Substitutions in a minibinder against a Nocardia oxidoreductase

The target is a nitroreductase family deazaflavin-dependent oxidoreductase from Nocardia, possibly a single domain of it.

Target sequence: MRAYRWSKGRVGGRLVGCPDARILLLDHVGAKSGVRRTSPLVYIEDGDMVAVAASKAGQPNHPAWFHNLTARPDTTIQLGPETRPVRARVASDAERERLWPKLVAVFPDFEFYQQQAGDRTIPVVILDRR

Starting binder: MAKSQTVRAKRGLATWQFVVRDSDGNEYIVVIFRTEDGTFEPLDPELIDDDDEPLDADVEPEEDGNVYRFTLYAEEDGAPEEIASADVVVDLE

Predicted starting complex, target first:
Amino acid sequence: MRAYRWSKGRVGGRLVGCPDARILLLDHVGAKSGVRRTSPLVYIEDGDMVAVAASKAGQPNHPAWFHNLTARPDTTIQLGPETRPVRARVASDAERERLWPKLVAVFPDFEFYQQQAGDRTIPVVILDRR
Amino acid sequence: MAKSQTVRAKRGLATWQFVVRDSDGNEYIVVIFRTEDGTFEPLDPELIDDDDEPLDADVEPEEDGNVYRFTLYAEEDGAPEEIASADVVVDLE
Repeated sequence: MRAYRWSKGRVGGRLVGCPDARILLLDHVGAKSGVRRTSPLVYIEDGDMVAVAASKAGQPNHPAWFHNLTARPDTTIQLGPETRPVRARVASDAERERLWPKLVAVFPDFEFYQQQAGDRTIPVVILDRR
Repeated sequence: MAKSQTVRAKRGLATWQFVVRDSDGNEYIVVIFRTEDGTFEPLDPELIDDDDEPLDADVEPEEDGNVYRFTLYAEEDGAPEEIASADVVVDLE
């Protein structure tokens, strides 16, 4: 098994140009392969909620981790020094309406990705502590 | 591996994106971002037209300050194998 290279940049590092953007590490298991993966995602906190966007750089299809979490919603994230067990769920329309602007506020490229995605509304995924 | 590709990354506000091809003609969408220590990190390269699993990658600077070497890996028999690479021109301004 190969260690994920993002770790040398450390979770919690700041992005140049987006000082408010923060990165978590999401563990997920390939629905087809069974291989364990760890993906870095921009996230926000809203009260006790943690939210991420399934943007896939604005492509018209969802990223693999979205499908993997649909198959196995119980997983683990890393937030700075904390390793947290979570259960993933897709945000409701009302939750998305509230959370999407907050995601764009910390990482404006999400607005660009939504424009590129065409008819695909980029899902927001909530990672509830379990 | 004599085939080389050079791509120009499309600049967003805080990210750059580009497409890289492997020897079979598969295309992968890649996003990279710059951390405060000046390195670039990739965000899970994936096949452009499929929901396949993300691949491992690295991004290393070249002598030209705006050119970076991107390398894409797939797992082969339990070990990483380079399946594609590119020189990526990055607009840092």

All structures and binding effects described here are predicted by computation, not measured.

1. The first variant carries L13H/E53L in two binder loops. Leu13 rests on the target's Pro108 and bonds through its backbone to Asp109, while Glu53 forms a salt bridge with target Arg37 and a hydrogen bond with Ser33. On this prediction, the pair would make binding stronger, so it becomes the template, the best design so far. His13 keeps leucine's contacts and adds a hydrogen bond to the target's Gly17 backbone, which may compensate for Leu53 holding Arg37 only through its backbone.

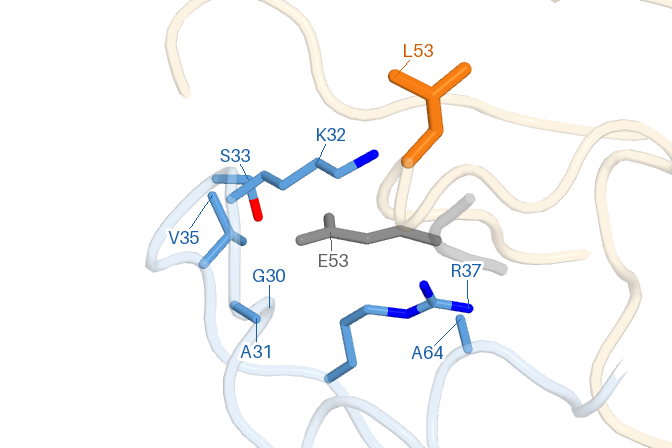
E53L near target Ser33 and Arg37, with the old side chain gray, the new one orange and target residues blue. Each close-up shows one of several predicted models, with close polar atoms joined by dashes; the text goes by what most predictions agree on, which may be fewer bonds.

2. E46P/A57R alters two binder strands. Glu46 lies against target Pro63 and hydrogen-bonds to the Ala64 backbone; binder Ala57 has no lasting contact. If these substitutions are introduced, the predicted verdict for binding is impairment. Neither new residue engages the target, and the binder shifts position. Proline cannot reproduce glutamate's hydrogen bond, a plausible cause.

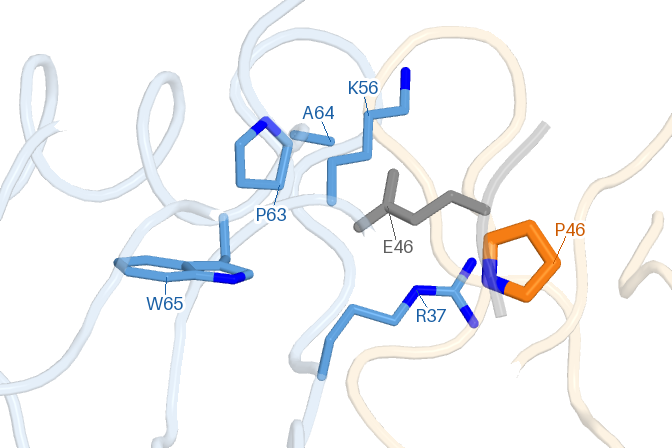
E46P beside target Pro63, Ala64 and Trp65.

3. D50W/A57I replaces a loop aspartate that hydrogen-bonds to target His67, along with the binder's unengaged Ala57. The computed affinity trails that of the template. Neither larger side chain finds a steady partner, so the variant appears to surrender a polar contact for nothing.

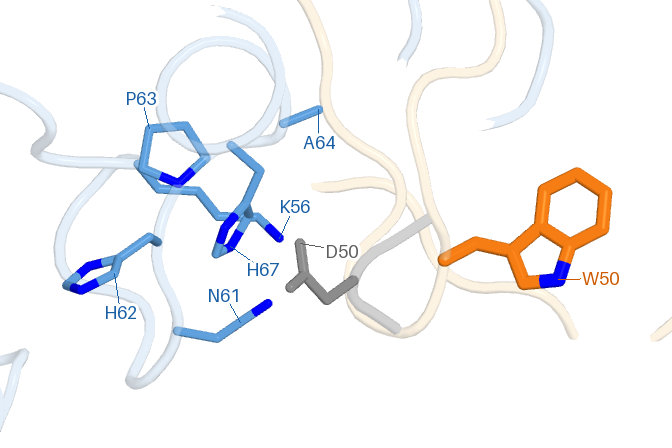
D50W near target Asn61 and His67.

4. In H13M/D56R, the binder's His13 touches target Gly17, Pro108 and Asp109, while its strand residue Asp56 has no steady partner. The prediction is for weaker binding. Met13 lacks the bond to Gly17, binder Lys10 loses its bond to target Gln116, and Arg56 brings positive charge close to target Arg2. Lost hydrogen bonds and repulsion could both contribute.

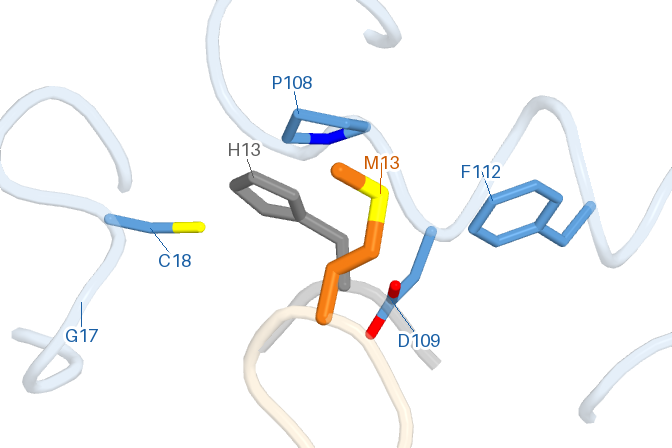
H13M with target Gly17, Pro108 and Asp109.

5. F33Y/E36R changes a strand phenylalanine that sits on target Leu15 and Ile23, and a loop glutamate that pairs backbones with target Arg14. The computed verdict for binding is essentially no change, and the template stays. Tyr33 keeps its packing and adds a hydrogen bond to the target's Gly12 backbone. Arg36 loses the backbone pairing and sets like charge beside Arg14, so gain and loss may cancel.

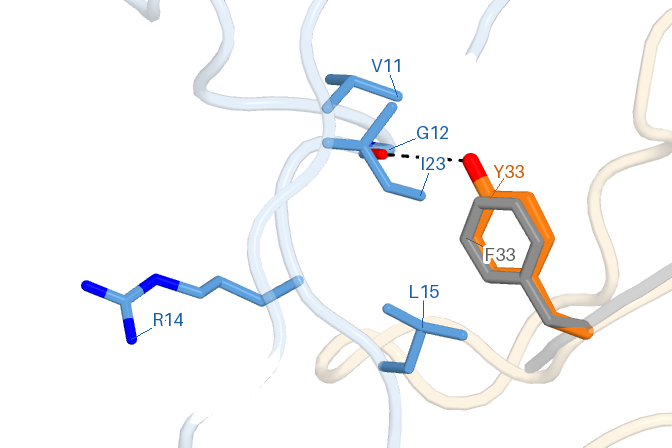
F33Y among target Gly12, Leu15 and Ile23.

6. R34Q/A57S/P80K involves three strand positions, of which only Arg34 engages the target, through packing and a backbone pairing with Val16. The predicted affinity about equals that of the template, which is retained. Gln34 preserves both interactions, as expected of a pairing that needs no particular side chain. Ser57 stays unengaged, and Lys80 approaches target Arg2 without evident cost.

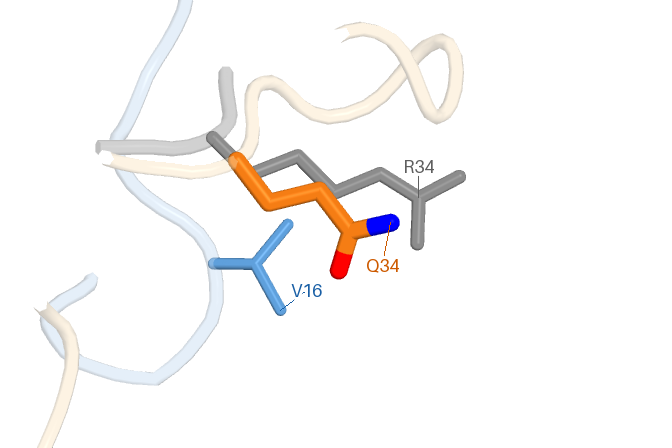
R34Q alongside target Val16.

7. Before I29T/D52L/D58Y, the binder's strand residue Ile29 packs against target Ala57 and Gln59. Its loop residue Asp52 meets target Gly30 and Lys32 and bonds to the Ala31 backbone, and its Asp58 grazes target Arg2. On this prediction, the substitutions would weaken binding. All three new residues merely brush the target, suggesting that threonine is too small to replace isoleucine, or that the aspartate's hydrogen bond is missed.

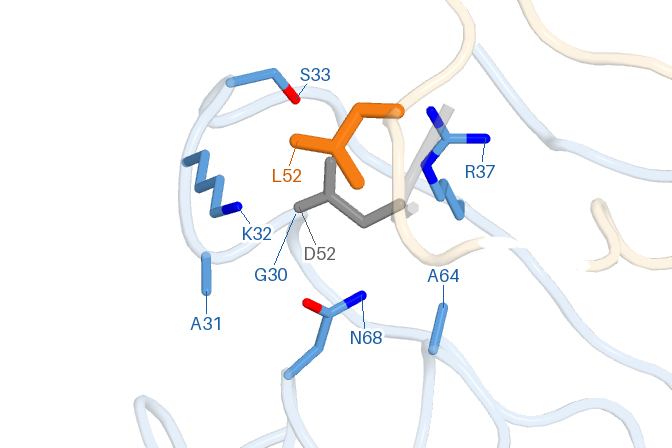
D52L near target Gly30, Ala31, Lys32 and Arg37.

8. G12A/D44E enlarges two binder residues. Gly12, in a loop, hardly reaches target Asp109 and Phe112; Asp44, on a strand, forms a salt bridge with target Arg37 and a hydrogen bond with Ser39. The predicted verdict is improvement, and this variant becomes the template. Ala12 now packs against Asp109 and Phe112, while Glu44 repeats aspartate's contacts. The methyl group probably fills a small gap, although it is not tested alone.

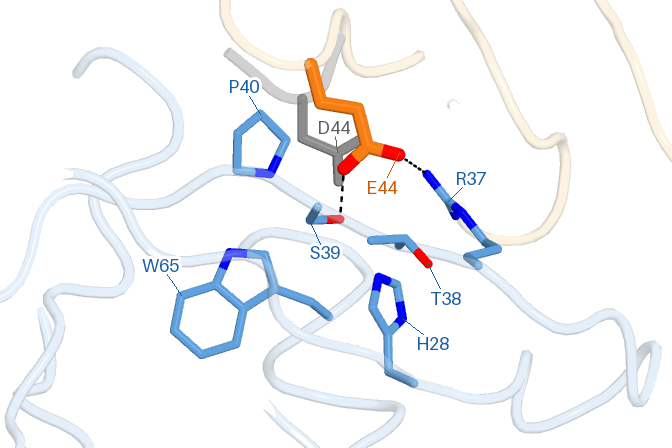
D44E with target Arg37 and Ser39.

9. F33L/D51E replaces the binder's ring on target Leu15 and Ile23, and a loop aspartate that skims target Arg37 and Ala64. The modelled affinity roughly matches the template's, and neither substitution is kept. Leu33 packs on target Trp6 and Leu15, while Glu51 makes no steady contact. This hydrophobic patch seems not to require an aromatic partner.

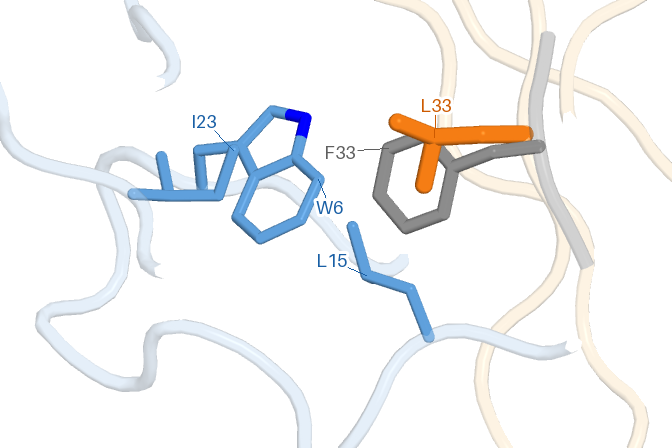
F33L among target Trp6, Leu15 and Ile23.

10. A12W/I29Y puts aromatic rings where binder Ala12 meets target Asp109 and Phe112, and where binder Ile29 meets target Lys56, Ala57 and Gln59. On this prediction, binding would weaken. Trp12 reaches Phe112 and Tyr113, but the binder's Lys10 loses its hold on target Phe112 and Gln116. Tyr29 retains only Gln59. The rings may be too bulky for these sites.

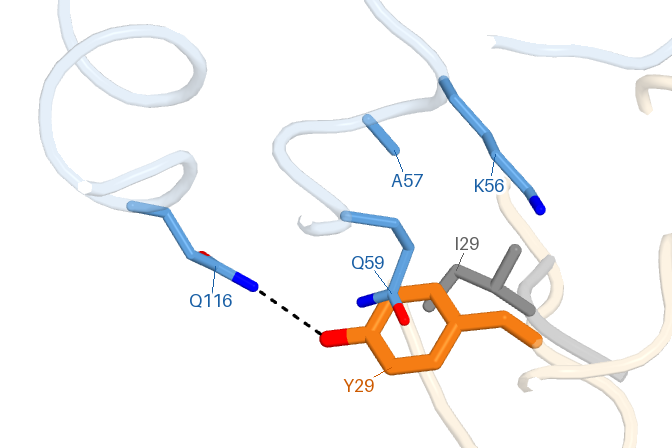
I29Y beside target Lys56, Ala57 and Gln59.

11. I29E/L43I changes the same isoleucine and the binder's strand residue Leu43, which rests on target Pro40. If the pair is introduced, the expected result is impaired binding. Glu29 touches only Gln59, forming no salt bridge with target Lys56, and Ile43 leaves Pro40. Reduced nonpolar packing at either position is a likely cause.

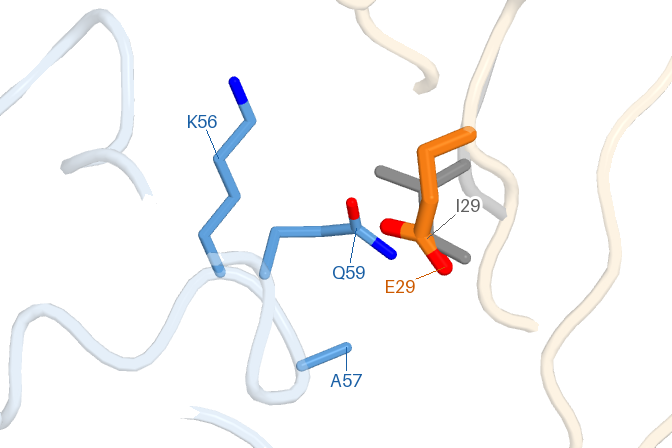
I29E near target Lys56, Ala57 and Gln59.

12. E46Y/D51W exchanges two binder acids: Glu46, now lying against target Lys56 and Pro63, and Asp51, with its glancing contacts. The predicted affinity falls below the template's. Tyr46 packs on the same residues, and Trp51 finds no lasting partner. Removing negative charge near target Lys56 may matter, but the contacts give no clear explanation.

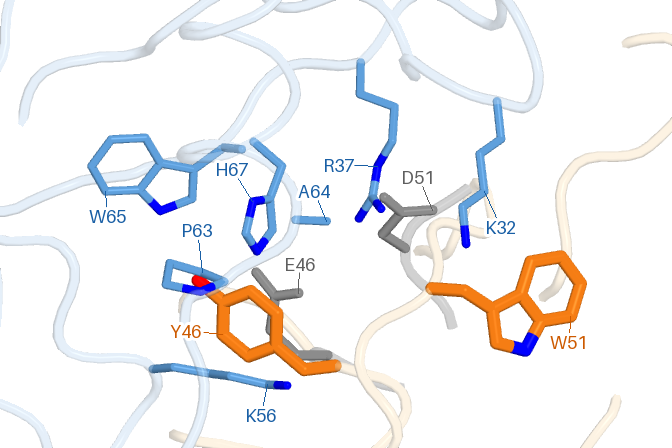
E46Y/D51W near target Arg37, Lys56 and Pro63.

13. A12V/V31E alters the alanine on target Asp109 and Phe112, and a strand valine on target Ala57. The calculation points to weaker binding. Val12 extends to target Tyr113 and Glu31 hydrogen-bonds to it, but binder Lys10 and Gln17 both lose their bonds to target Gln116. The additions may displace more useful contacts, and confining a charge at position 31 could also be costly.

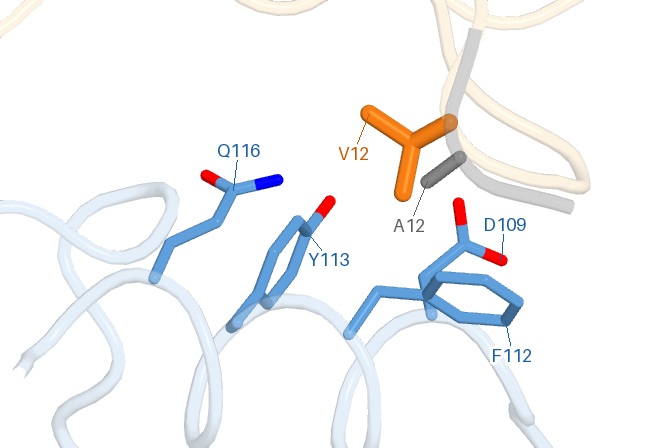
A12V with target Asp109, Phe112 and Tyr113.

14. H13E/E75P replaces the histidine that engages target Gly17, Pro108 and Asp109, and a strand glutamate at the fringe of target Met1. The computed verdict for binding is impairment. Pro75 packs on Met1, while Glu13 loses the Gly17 bond and places an acid beside Asp109. That pairing is probably unfavorable, though proline may also strain its strand.

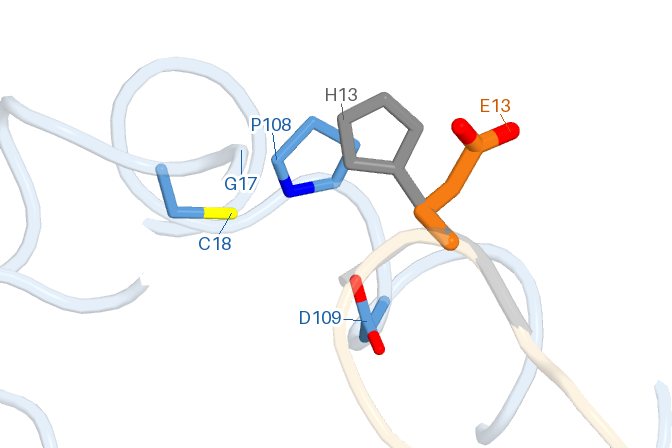
H13E beside target Gly17, Pro108 and Asp109.

15. D51G/D56E changes two lightly engaged binder aspartates, the first near target Arg37 and Ala64, the second near target Met1. The predicted affinity exceeds that of the template, and both substitutions are carried forward. Gly51 remains marginal, whereas Glu56 packs on target Ala3 and Tyr4. Glutamate's longer reach may help, as may the loop freedom that glycine allows.

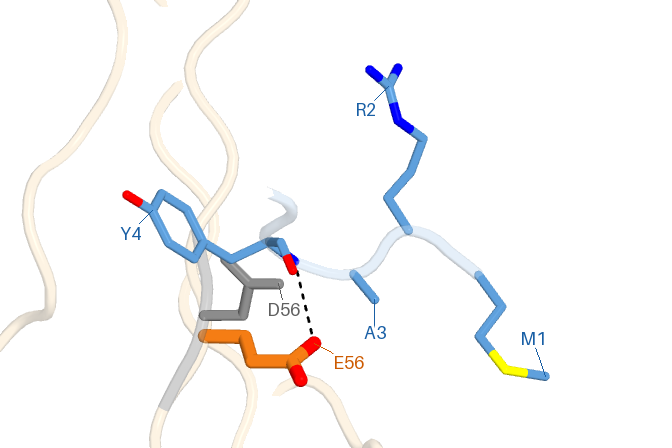
D56E near target Met1, Ala3 and Tyr4.

16. A12M/L47E replaces the alanine against target Asp109 and Phe112, and a strand leucine whose backbone bonds to target Lys56. On this prediction, binding would be much the same, so the template stands. Glu47 keeps the backbone bond. Met12 adds target Tyr113, while binder Lys10 slips off Phe112 and binder His13 loses its bond to target Gly17. Flexible methionine seems to be accommodated without net benefit.

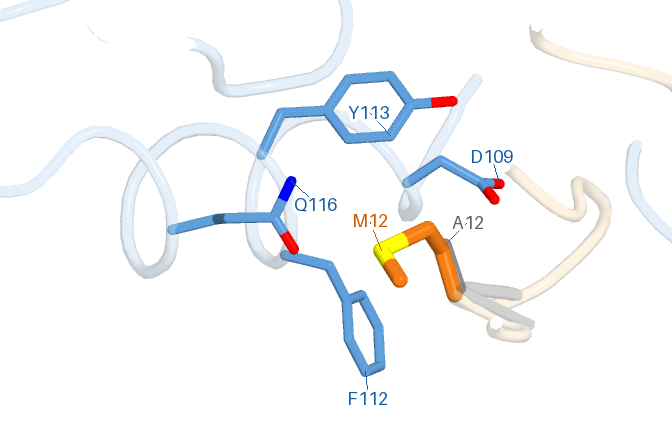
A12M with target Asp109, Phe112 and Tyr113.

17. P45L/L47P/I48L falls where a binder strand runs into a loop. Pro45 has no steady contact, Leu47 bonds through its backbone to target Lys56, and Ile48 does so to Lys56 and Asn61. The predicted verdict is improvement, making this the template. The backbone bonds survive, Pro47 gains packing on target Ala64 and Leu48 on Gln59, and Leu45 stays unengaged. The binder shifts, bringing its Glu44 to the target's Lys56 backbone and its Leu43 to target Ile23, while its Asp50 and Asp52 lose contacts. Relocating the proline may reshape the segment for a closer fit.

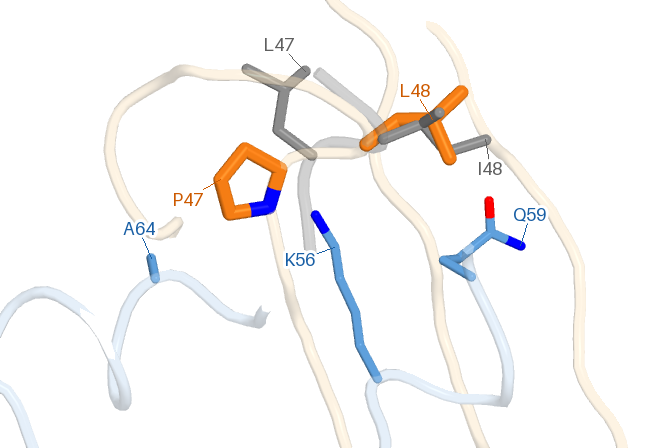
L47P/I48L with target Lys56, Gln59 and Ala64.

18. D58E/E60K alters one binder strand, where Asp58 forms a salt bridge with target Arg2 and Glu60 has no steady partner. The computed affinity about equals the template's, so neither is adopted. Glu58 keeps the bridge and Lys60 stays unengaged, suggesting that either acid serves at position 58.

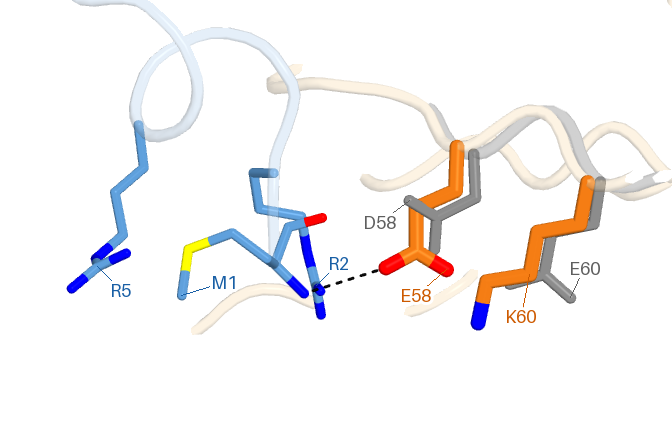
D58E/E60K near target Met1, Arg2 and Arg5.

The best design is variant 17, which carries G12A/L13H/D44E/P45L/L47P/I48L/D51G/E53L/D56E. It is predicted to bind far better than the starting design, and its interface is modelled with confidence.

Final binder: MAKSQTVRAKRAHATWQFVVRDSDGNEYIVVIFRTEDGTFEPLELEPLDDGDLPLEADVEPEEDGNVYRFTLYAEEDGAPEEIASADVVVDLE

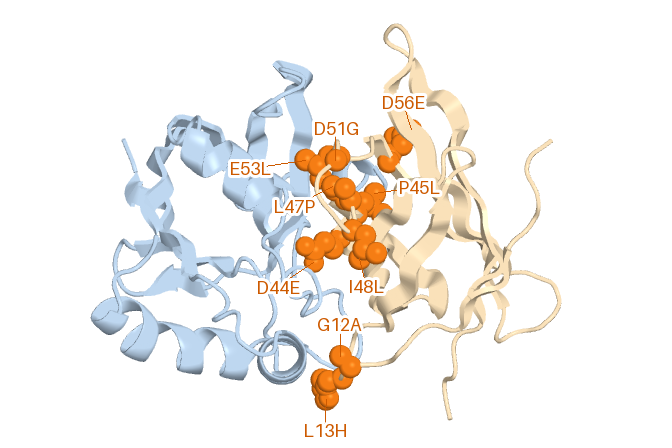
The final complex, with the target pale blue, the binder pale orange and side chains that differ from the start as orange spheres.

Because the substitutions come in groups, preferences at single positions remain inferences. Against the target surface formed by Gly17, Pro108, Asp109, Phe112 and Tyr113, the predictions favor a binder loop with a small alanine at 12, a hydrogen-bonding histidine at 13 and the original threonine at 15. Every variant in which binder Lys10 loses its bond to target Gln116 is predicted to bind more weakly.

Along the target's Lys56 to Trp65, they favor nonpolar Ile29 and Val31 on the binder, with Glu44 and Glu46 bonding to the target backbone, followed by Pro47 and Leu48. Binder Leu43 covers target Ile23 and Pro40, and binder Leu53 lies against target His28, Arg37 and Ala64. Near the target's amino terminus, acids suit binder positions 56 and 58. Position 33 appears to accept phenylalanine, tyrosine or leucine against target Leu15, and position 34, which pairs backbones with target Val16, accepts arginine or glutamine.

The predictions argue against tryptophan or valine at binder position 12, methionine or glutamate at 13, arginine at 56, replacing Ile29 or Glu46, and tryptophan at 50 or 51, where added bulk finds no steady partner.